Mutating a nanobody against a bacterial CoA-binding protein

The target is a CoA-binding protein from a Gammaproteobacteria bacterium, and the binder is a nanobody.

Target sequence: MALSVAIIGASHKAQRYAYKAQVMLMDYKHTVFPVSGNGREILGVEGYNSIKQITHPVDTVTFYLNAGLHENIKQDVLSIKPRRIIFNPGTESTKLEQFYQQHGIETLEACTLVMLRTDQFE

Starting nanobody, the first parent sequence, numbered sequentially from its first residue: DVQLVESGGGLVQPGGSLRLSCAASGDTSGIFFTGWYRQAPGKQRELVATITRRGLTYYADSVKGRFTISRDNAKNTVYLQMNSLRPEDTAVYYCNAFVIDRRGTPGDYWGQGTLVTVSS

Modelled complex:
């Protein structure tokens, strides 16, 4: 089943795990919304410089952004009301997870690439 | 583990063509995408082209329309057809495979590189 996925901390740099995640999500036929500081197009997909700019429903938000920077945008993330948020390795925060869980949003500490590899993403 | 062996580099005149090959061996079942990178003297390594497991292709803007990445699954080999070569394409070309192994561990594997020189 195809999901709509916002990638926070998206990158055009092929060595970054956010880039690799975008390649795999697209290869698995998911719709992606890459969000980065400059909002640039990545892998031929329109980019956004704020999650609030996404006018389509978002099922999953996957984070490749450290917890300190994430704290600055947590209200924006909450406002788009995703079903779930994935904290990739190195982005974990108990405080942020509790914040989202208190608003009924599922949180996962997981590697998006591994979830796709093991058919656990959908 | 995955082993990657590049071939096909050499000296070519501007406007010429070369075809690079990247033969993969070992546990290739975990490869999710394969790409070509290049590194010119004094520059950072840059992505040239990628082909995914399902056959989607992505190209750097500097090579679009001139380079084509393709794959022969029977030979576990990925190719880079380079046409209309320019002096600025001169670099060592590296094959890369992105792998997630059976334990779920992600990793990049690299070949040793093959030199492409575009010069009169």
């Amino acid at each position: 089943m195809a999901l709509s996925v916002a990638i926070i901390g998206a990158s055009h740099k092929a060595q970054r795990y956010a880039y690799k995640a975008q390649v795999m999500l697209m290869d698995y036929k998911h719709t992606v919304f890459p969000v980065s500081g400059n909002g640039r197009e990545i892998l031929g997909v329109e980019g956004y410089n704020s999650i609030k700019q996404i006018t389509h429903p978002v099922d999953t938000v996957t984070f490749y952004l450290n917890a300190g920077l994430h704290e600055n945008i947590k209200q924006d993330v909450l406002s788009i009301k995703p079903r779930r948020i994935i904290f990739n390795p190195g982005t974990e925060s108990t405080k942020l997870e509790q914040f989202y869980q208190q608003h009924g949003i599922e949180t996962l500490e997981a590697c998006t690439l591994v979830m796709l590899r093991t058919d656990q993403f959908e | 583990d995955v082993q990657l062996v590049e071939s096909g580099g050499g000296l070519v005149q501007p406007g010429g063509s070369l075809r690079l090959s990247c033969a993969a061996s070992g546990d290739t079942s975990g490869i999710f995408f394969t790409g070509w990178y290049r590194q010119a003297p004094g520059k950072q390594r840059e992505l040239v082209a990628t082909i995914t497991r399902r056959g989607l292709t992505y190209y750097a803007d500097s090579v679009k329309g001139r380079f084509t990445i393709s794959r022969d699954n029977a030979k576990n080999t990925v190719y880079l057809q380079m046409n209309s070569l320019r002096p600025e394409d001169t670099a060592v070309y590296y094959c890369n495979a992105f792998v997630i192994d059976r334990r779920g561990t992600p990793g990049d594997y690299w070949g040793q590189g093959t030199l492409v020189t575009v010069s009169s």

All the structures and all the binding outcomes described here are computed; none has been measured.

1. Phe32 sits in CDR1 of the nanobody. What happens when it becomes tryptophan, a larger aromatic residue (F32W)?

Prediction: the design is much less likely to bind, by the model, so the parent sequence stays as it was. Phe32 packs against Met24 and Arg117 of the target. Trp32 keeps both contacts and adds Tyr28, while the binder's Leu56 newly reaches the target's Met26. The contact list therefore looks no poorer, and it does not explain the large drop. One possibility is that the bigger ring system fits this spot badly.

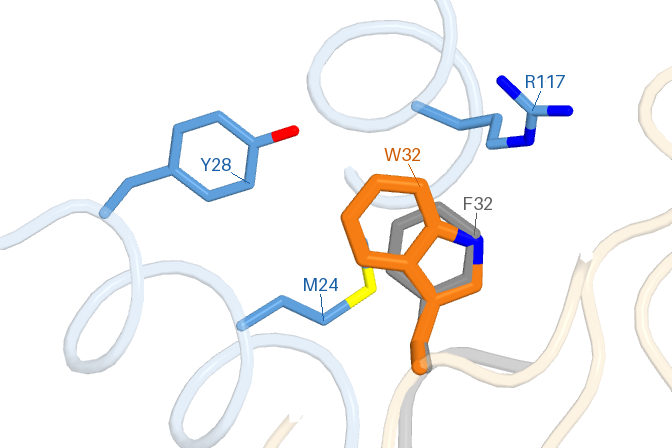
The F32W mutation with target residues Met24, Tyr28 and Arg117; the old side chain is gray, the new one orange and the target's residues blue. Dashes in these pictures mark polar contacts in a single prediction; a bond that most other predictions lack is treated as absent in the text.

2. Arg54 lies in CDR2. How does the nanobody fare with histidine there instead (R54H)?

Prediction: the mutation is expected to help, and it is carried forward into the parent sequence. Arg54 packs on the target's Asp27, and hydrogen bonds link the two residues: one from the arginine's backbone, another from its side chain to the backbone of Asp27. His54 keeps all of this, adds a hydrogen bond to the Asp27 side chain and also packs on Tyr28. The gain probably reflects a side chain that is both polar and aromatic, suited to an acidic residue with a tyrosine beside it.

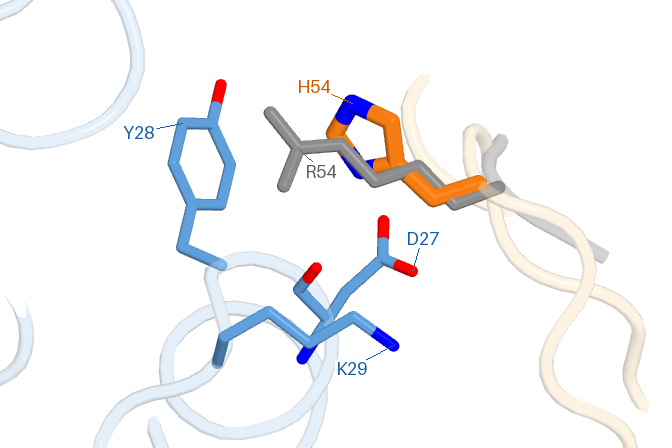
The R54H mutation, drawn with target residues Asp27, Tyr28 and Lys29.

3. Next to His54 is Gly55, which has no side chain. What does a tryptophan do at this position (G55W)?

Prediction: it makes almost no difference by the score, and the parent sequence is kept. Gly55 only grazes the target's Asp27, and so does Trp55. Elsewhere, the binder's Tyr37 gains contact with Ala14 while Phe32 loses contact with Tyr28. The likely reason for the flat result is that the large new side chain finds nothing on the target to pack against.

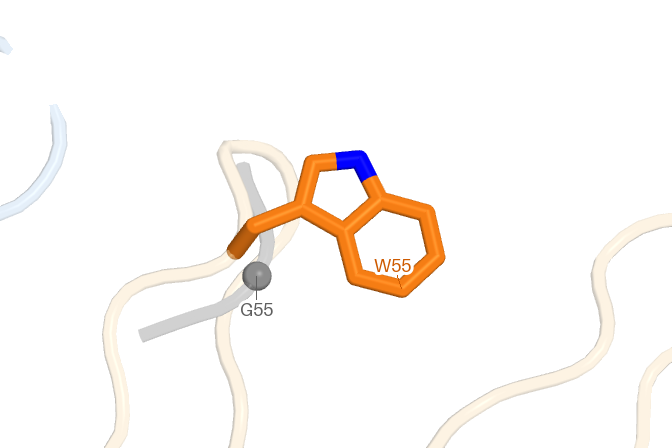
The G55W mutation; no target residue is close enough to be drawn.

4. Asp108 is an acidic residue in CDR3. What if its charge is reversed by putting arginine there (D108R)?

Prediction: the design is far inferior by the score, and the mutation is dropped. Asp108 forms a salt bridge with the target's Lys20. Arg108 cannot do so, and the model does not place its side chain with any confidence. Charge offers a simple inference: two positive residues repel each other where an opposite pair used to attract.

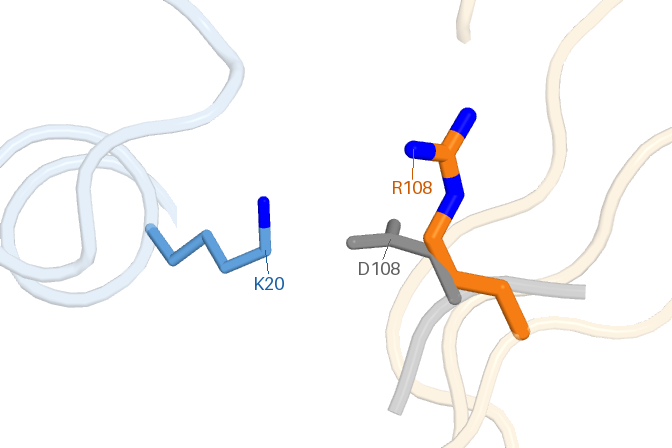
The D108R mutation beside the target's Lys20.

5. Further along CDR3 is Gly104. How does leucine, with its greasy side chain, perform in its place (G104L)?

Prediction: predicted affinity is higher, and leucine joins the parent sequence. Gly104 makes only slight contact with the target's Val114, whereas Leu104 packs on both Val114 and Thr118. A backbone hydrogen bond from the binder's Asp101 to Arg117 is lost, yet the design still comes out ahead. The new hydrophobic contact presumably outweighs that loss.

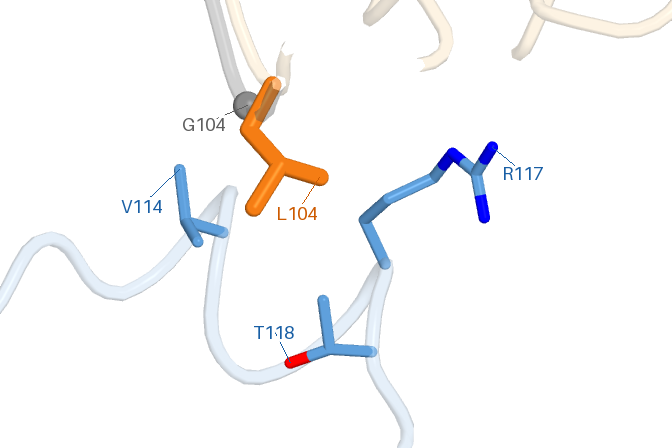
The G104L mutation with target residues Val114, Arg117 and Thr118.

6. Back in CDR2, what does Gly55 gain or lose by becoming alanine, the smallest step up in size (G55A)?

Prediction: the model sees no real change, and glycine remains in the parent sequence. Ala55 touches Asp27 as lightly as Gly55 does, and no other contact changes. Together with the tryptophan result, this suggests that the position lies too far from the target for its side chain to matter much.

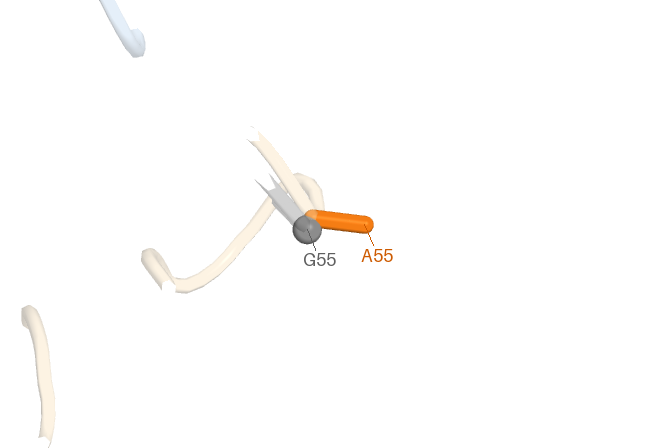
The G55A mutation; no target residue is close enough to be drawn.

7. Ile100 belongs to CDR3. Can aspartate, which is shorter and negatively charged, take its place (I100D)?

Prediction: the mutation is predicted to destabilize the complex strongly, and it is not kept. Ile100 packs on Met24, Leu113 and Arg117 of the target, and its backbone hydrogen-bonds to Arg117. Asp100 gains a salt bridge with Arg117 but loses that hydrogen bond and the contacts with Met24 and Leu113. Nearby, Leu104 lets go of Val114 and Thr118, and Pro106 of Tyr17. One new charge pair apparently does not repay so much lost hydrophobic packing.

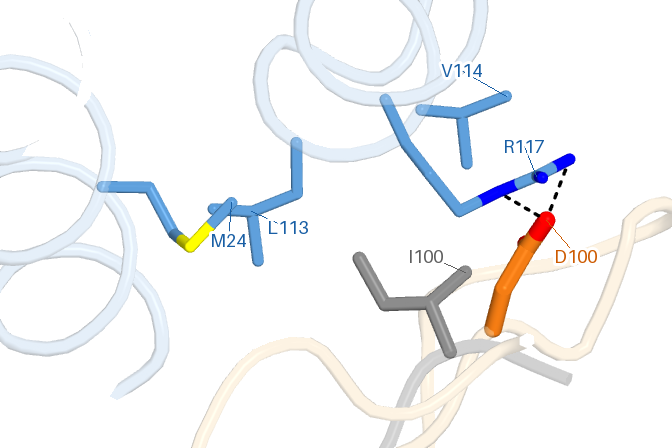
The I100D mutation with target residues Met24, Leu113, Val114 and Arg117.

8. Phe98 is an aromatic residue in CDR3. What follows from changing it to aspartate (F98D)?

Prediction: the design is much less likely to bind, by the model, and the parent sequence is unchanged. Phe98 packs on the target's Lys20 and Leu113. The model finds no reliable position for Asp98, even with the positive Lys20 nearby. A small charged side chain probably cannot replace the broad hydrophobic surface of the ring.

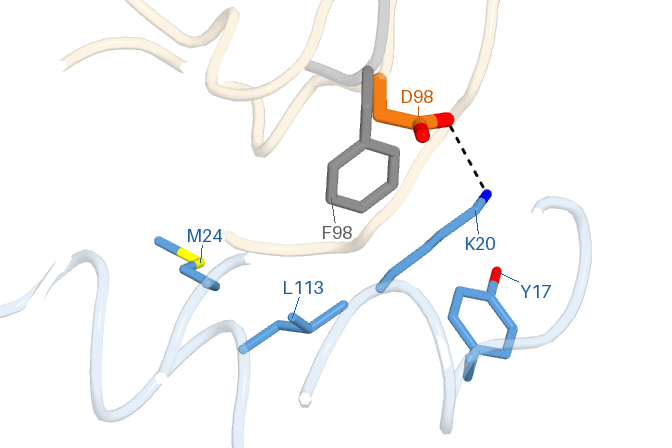
The F98D mutation with target residues Tyr17, Lys20, Met24 and Leu113.

9. Phe33 is the neighbor of Phe32 in CDR1. What does a polar, non-aromatic glutamine do there (F33Q)?

Prediction: predicted affinity is lower, so phenylalanine stays. Phe33 packs on Lys20, Val23 and Met24, while Gln33 keeps no more than a light touch on Val23. Around it, Phe32 shifts its contact from Arg117 to Asp27, and the His54 side chain loses its hydrogen bond to the backbone of Asp27. Glutamine's polarity seems a poor match for a site that includes valine and methionine.

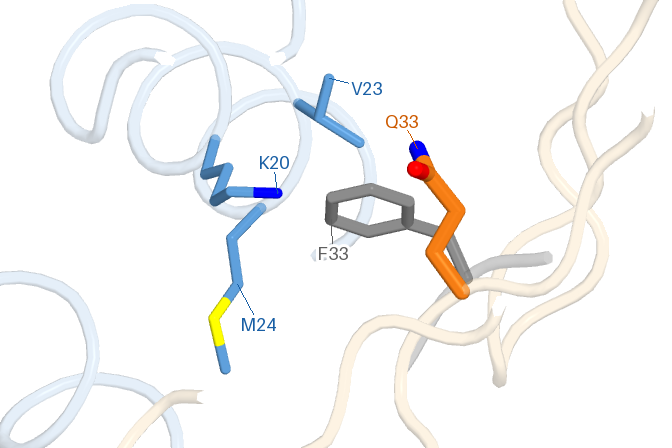
The F33Q mutation with target residues Lys20, Val23 and Met24.

10. Leu104 is now part of the parent sequence. What if it gives way to glutamine, similar in length but polar (L104Q)?

Prediction: this is expected to hurt badly, and Leu104 is retained. Leucine packs on Val114 and Thr118; glutamine holds no lasting contact with the target. Since the two side chains are close in size, polarity is the likelier cause.

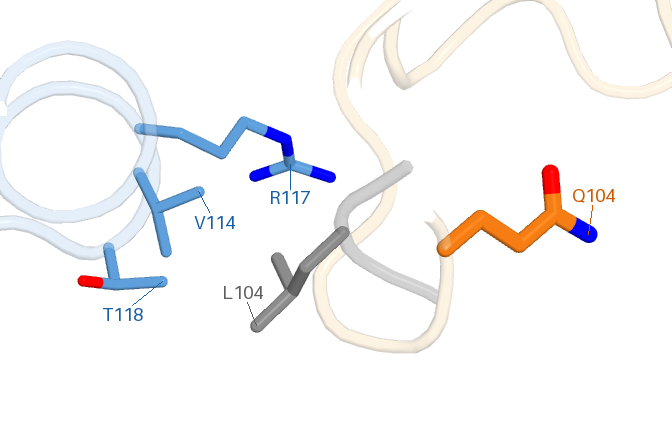
The L104Q mutation with target residues Val114, Arg117 and Thr118.

11. Arg102 is a positively charged CDR3 residue. How does an uncharged, aromatic tryptophan compare (R102W)?

Prediction: the two are about equal by the score, and arginine is kept. Both side chains make only marginal contact with the target's Arg117. The binder's Pro106 gains contact with Leu113, with no visible benefit. Position 102 seems to contribute little whichever residue is there.

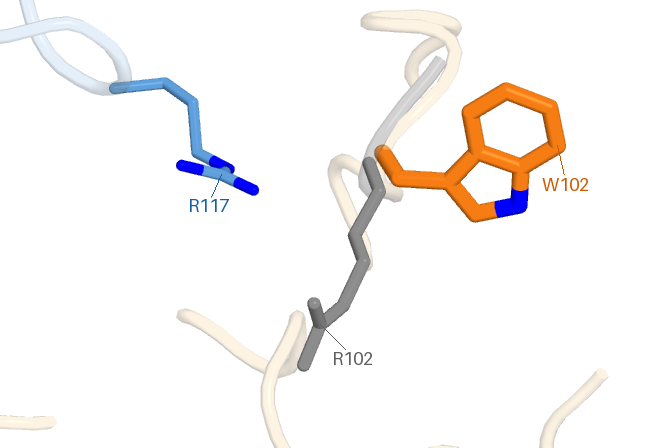
The R102W mutation near the target's Arg117.

12. Beside it is Asp101. What is the effect of swapping this small acidic residue for tyrosine (D101Y)?

Prediction: the design is greatly inferior by the score, and it is set aside. Asp101 itself only brushes Arg117, and Tyr101 only brushes Val114, so the direct contacts do not account for the result. The changes lie elsewhere: His54 loses two of its hydrogen bonds to Asp27, and Phe32 moves from Arg117 to Asp27. New contacts from Ser29 to Arg117 and from Leu47 to Ala14 do not make up for this. Perhaps the bulkier tyrosine disturbs how the loops sit.

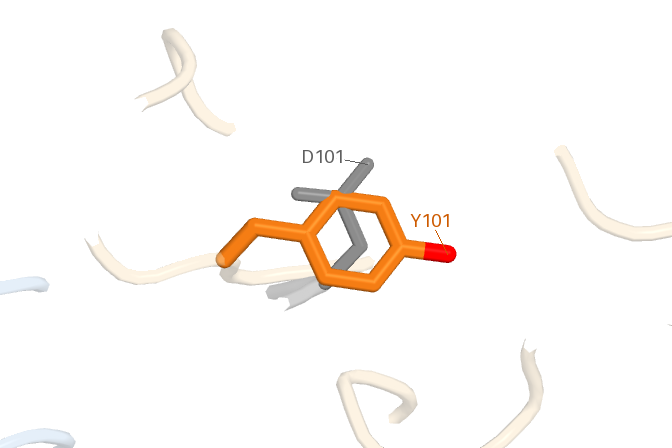
The D101Y mutation; no target residue is close enough to be drawn.

13. Phe98 again: does isoleucine, hydrophobic but smaller and not aromatic, serve in its place (F98I)?

Prediction: the complex is predicted to be strongly destabilized, and Phe98 remains. Ile98 still packs on Lys20 but loses Leu113, and the whole nanobody shifts on the target. His54 loses two hydrogen bonds to Asp27, Leu56 loses Met26, and the binder's Arg53 comes near the target's Arg117, a like charge. New contacts from Leu47 to Ala14 and Thr105 to Pro89 do not compensate. With aspartate also failing here by the model, the size and aromaticity of phenylalanine both appear useful.

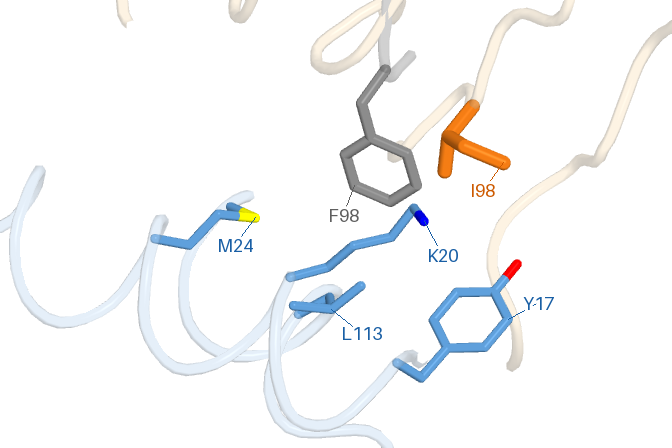
The F98I mutation with target residues Tyr17, Lys20, Met24 and Leu113.

14. Tyr58 is in CDR2. What changes when it loses only its hydroxyl group and becomes phenylalanine (Y58F)?

Prediction: the design is superior by the score, and Phe58 enters the parent sequence. Tyr58 packs on the target's Leu43, and Phe58 packs on both Leu43 and Met26. Without the polar hydroxyl, the ring is probably better suited to these two hydrophobic neighbors.

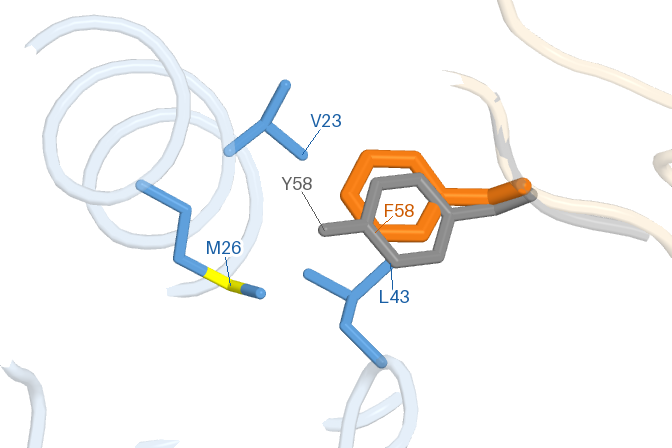
The Y58F mutation with target residues Val23, Met26 and Leu43.

15. Ile100 can also be trimmed gently. What does valine, shorter by one carbon, do there (I100V)?

Prediction: the nanobody is less likely to bind, by the model, and isoleucine is kept. Val100 holds on to Leu113, Arg117 and the backbone hydrogen bond, and gains Val114, but it loses Met24. Leu104 also loses Thr118, and Arg53 again comes near Arg117. The missing carbon may be enough to leave Met24 poorly covered.

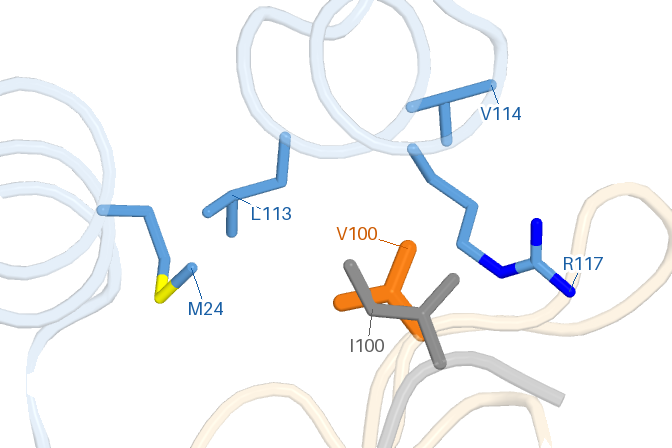
The I100V mutation with target residues Met24, Leu113, Val114 and Arg117.

The best design overall carries R54H/G104L/Y58F, and its predicted affinity is much higher than that of the starting nanobody: DVQLVESGGGLVQPGGSLRLSCAASGDTSGIFFTGWYRQAPGKQRELVATITRHGLTFYADSVKGRFTISRDNAKNTVYLQMNSLRPEDTAVYYCNAFVIDRRLTPGDYWGQGTLVTVSS

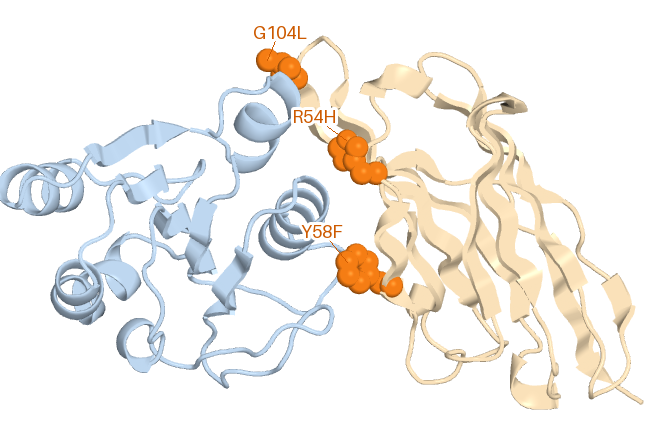
The whole final complex, with the target in pale blue, the binder in pale orange and the side chains that differ from the start as orange spheres.

What this target wants from a binder

The predictions favor a largely hydrophobic surface with a few well-placed polar contacts. In CDR3, position 98 calls for phenylalanine against Lys20 and Leu113, since neither isoleucine nor aspartate replaces it. Position 100 favors isoleucine, with valine weaker and aspartate much worse. Position 104 favors leucine against Val114 and Thr118, over both glycine and glutamine. In CDR1, phenylalanine is preferred at 32 and 33; tryptophan at 32 and glutamine at 33 both lose ground. In CDR2, phenylalanine at 58 suits Met26 and Leu43 better than tyrosine does.

Charge and polarity matter at two places. Lys20 favors an acidic partner, Asp108, and a positive residue there should be avoided. Asp27 is served better by histidine than by arginine at position 54. Asp101 is also best left alone, at least in preference to tyrosine, though its own contacts do not show why. Positions 55 and 102 tolerate the changes tried but offer no gain. In general, the predictions warn against placing polar or charged side chains where the target offers methionine, leucine or valine, and against assuming that a larger side chain or an added contact means better binding.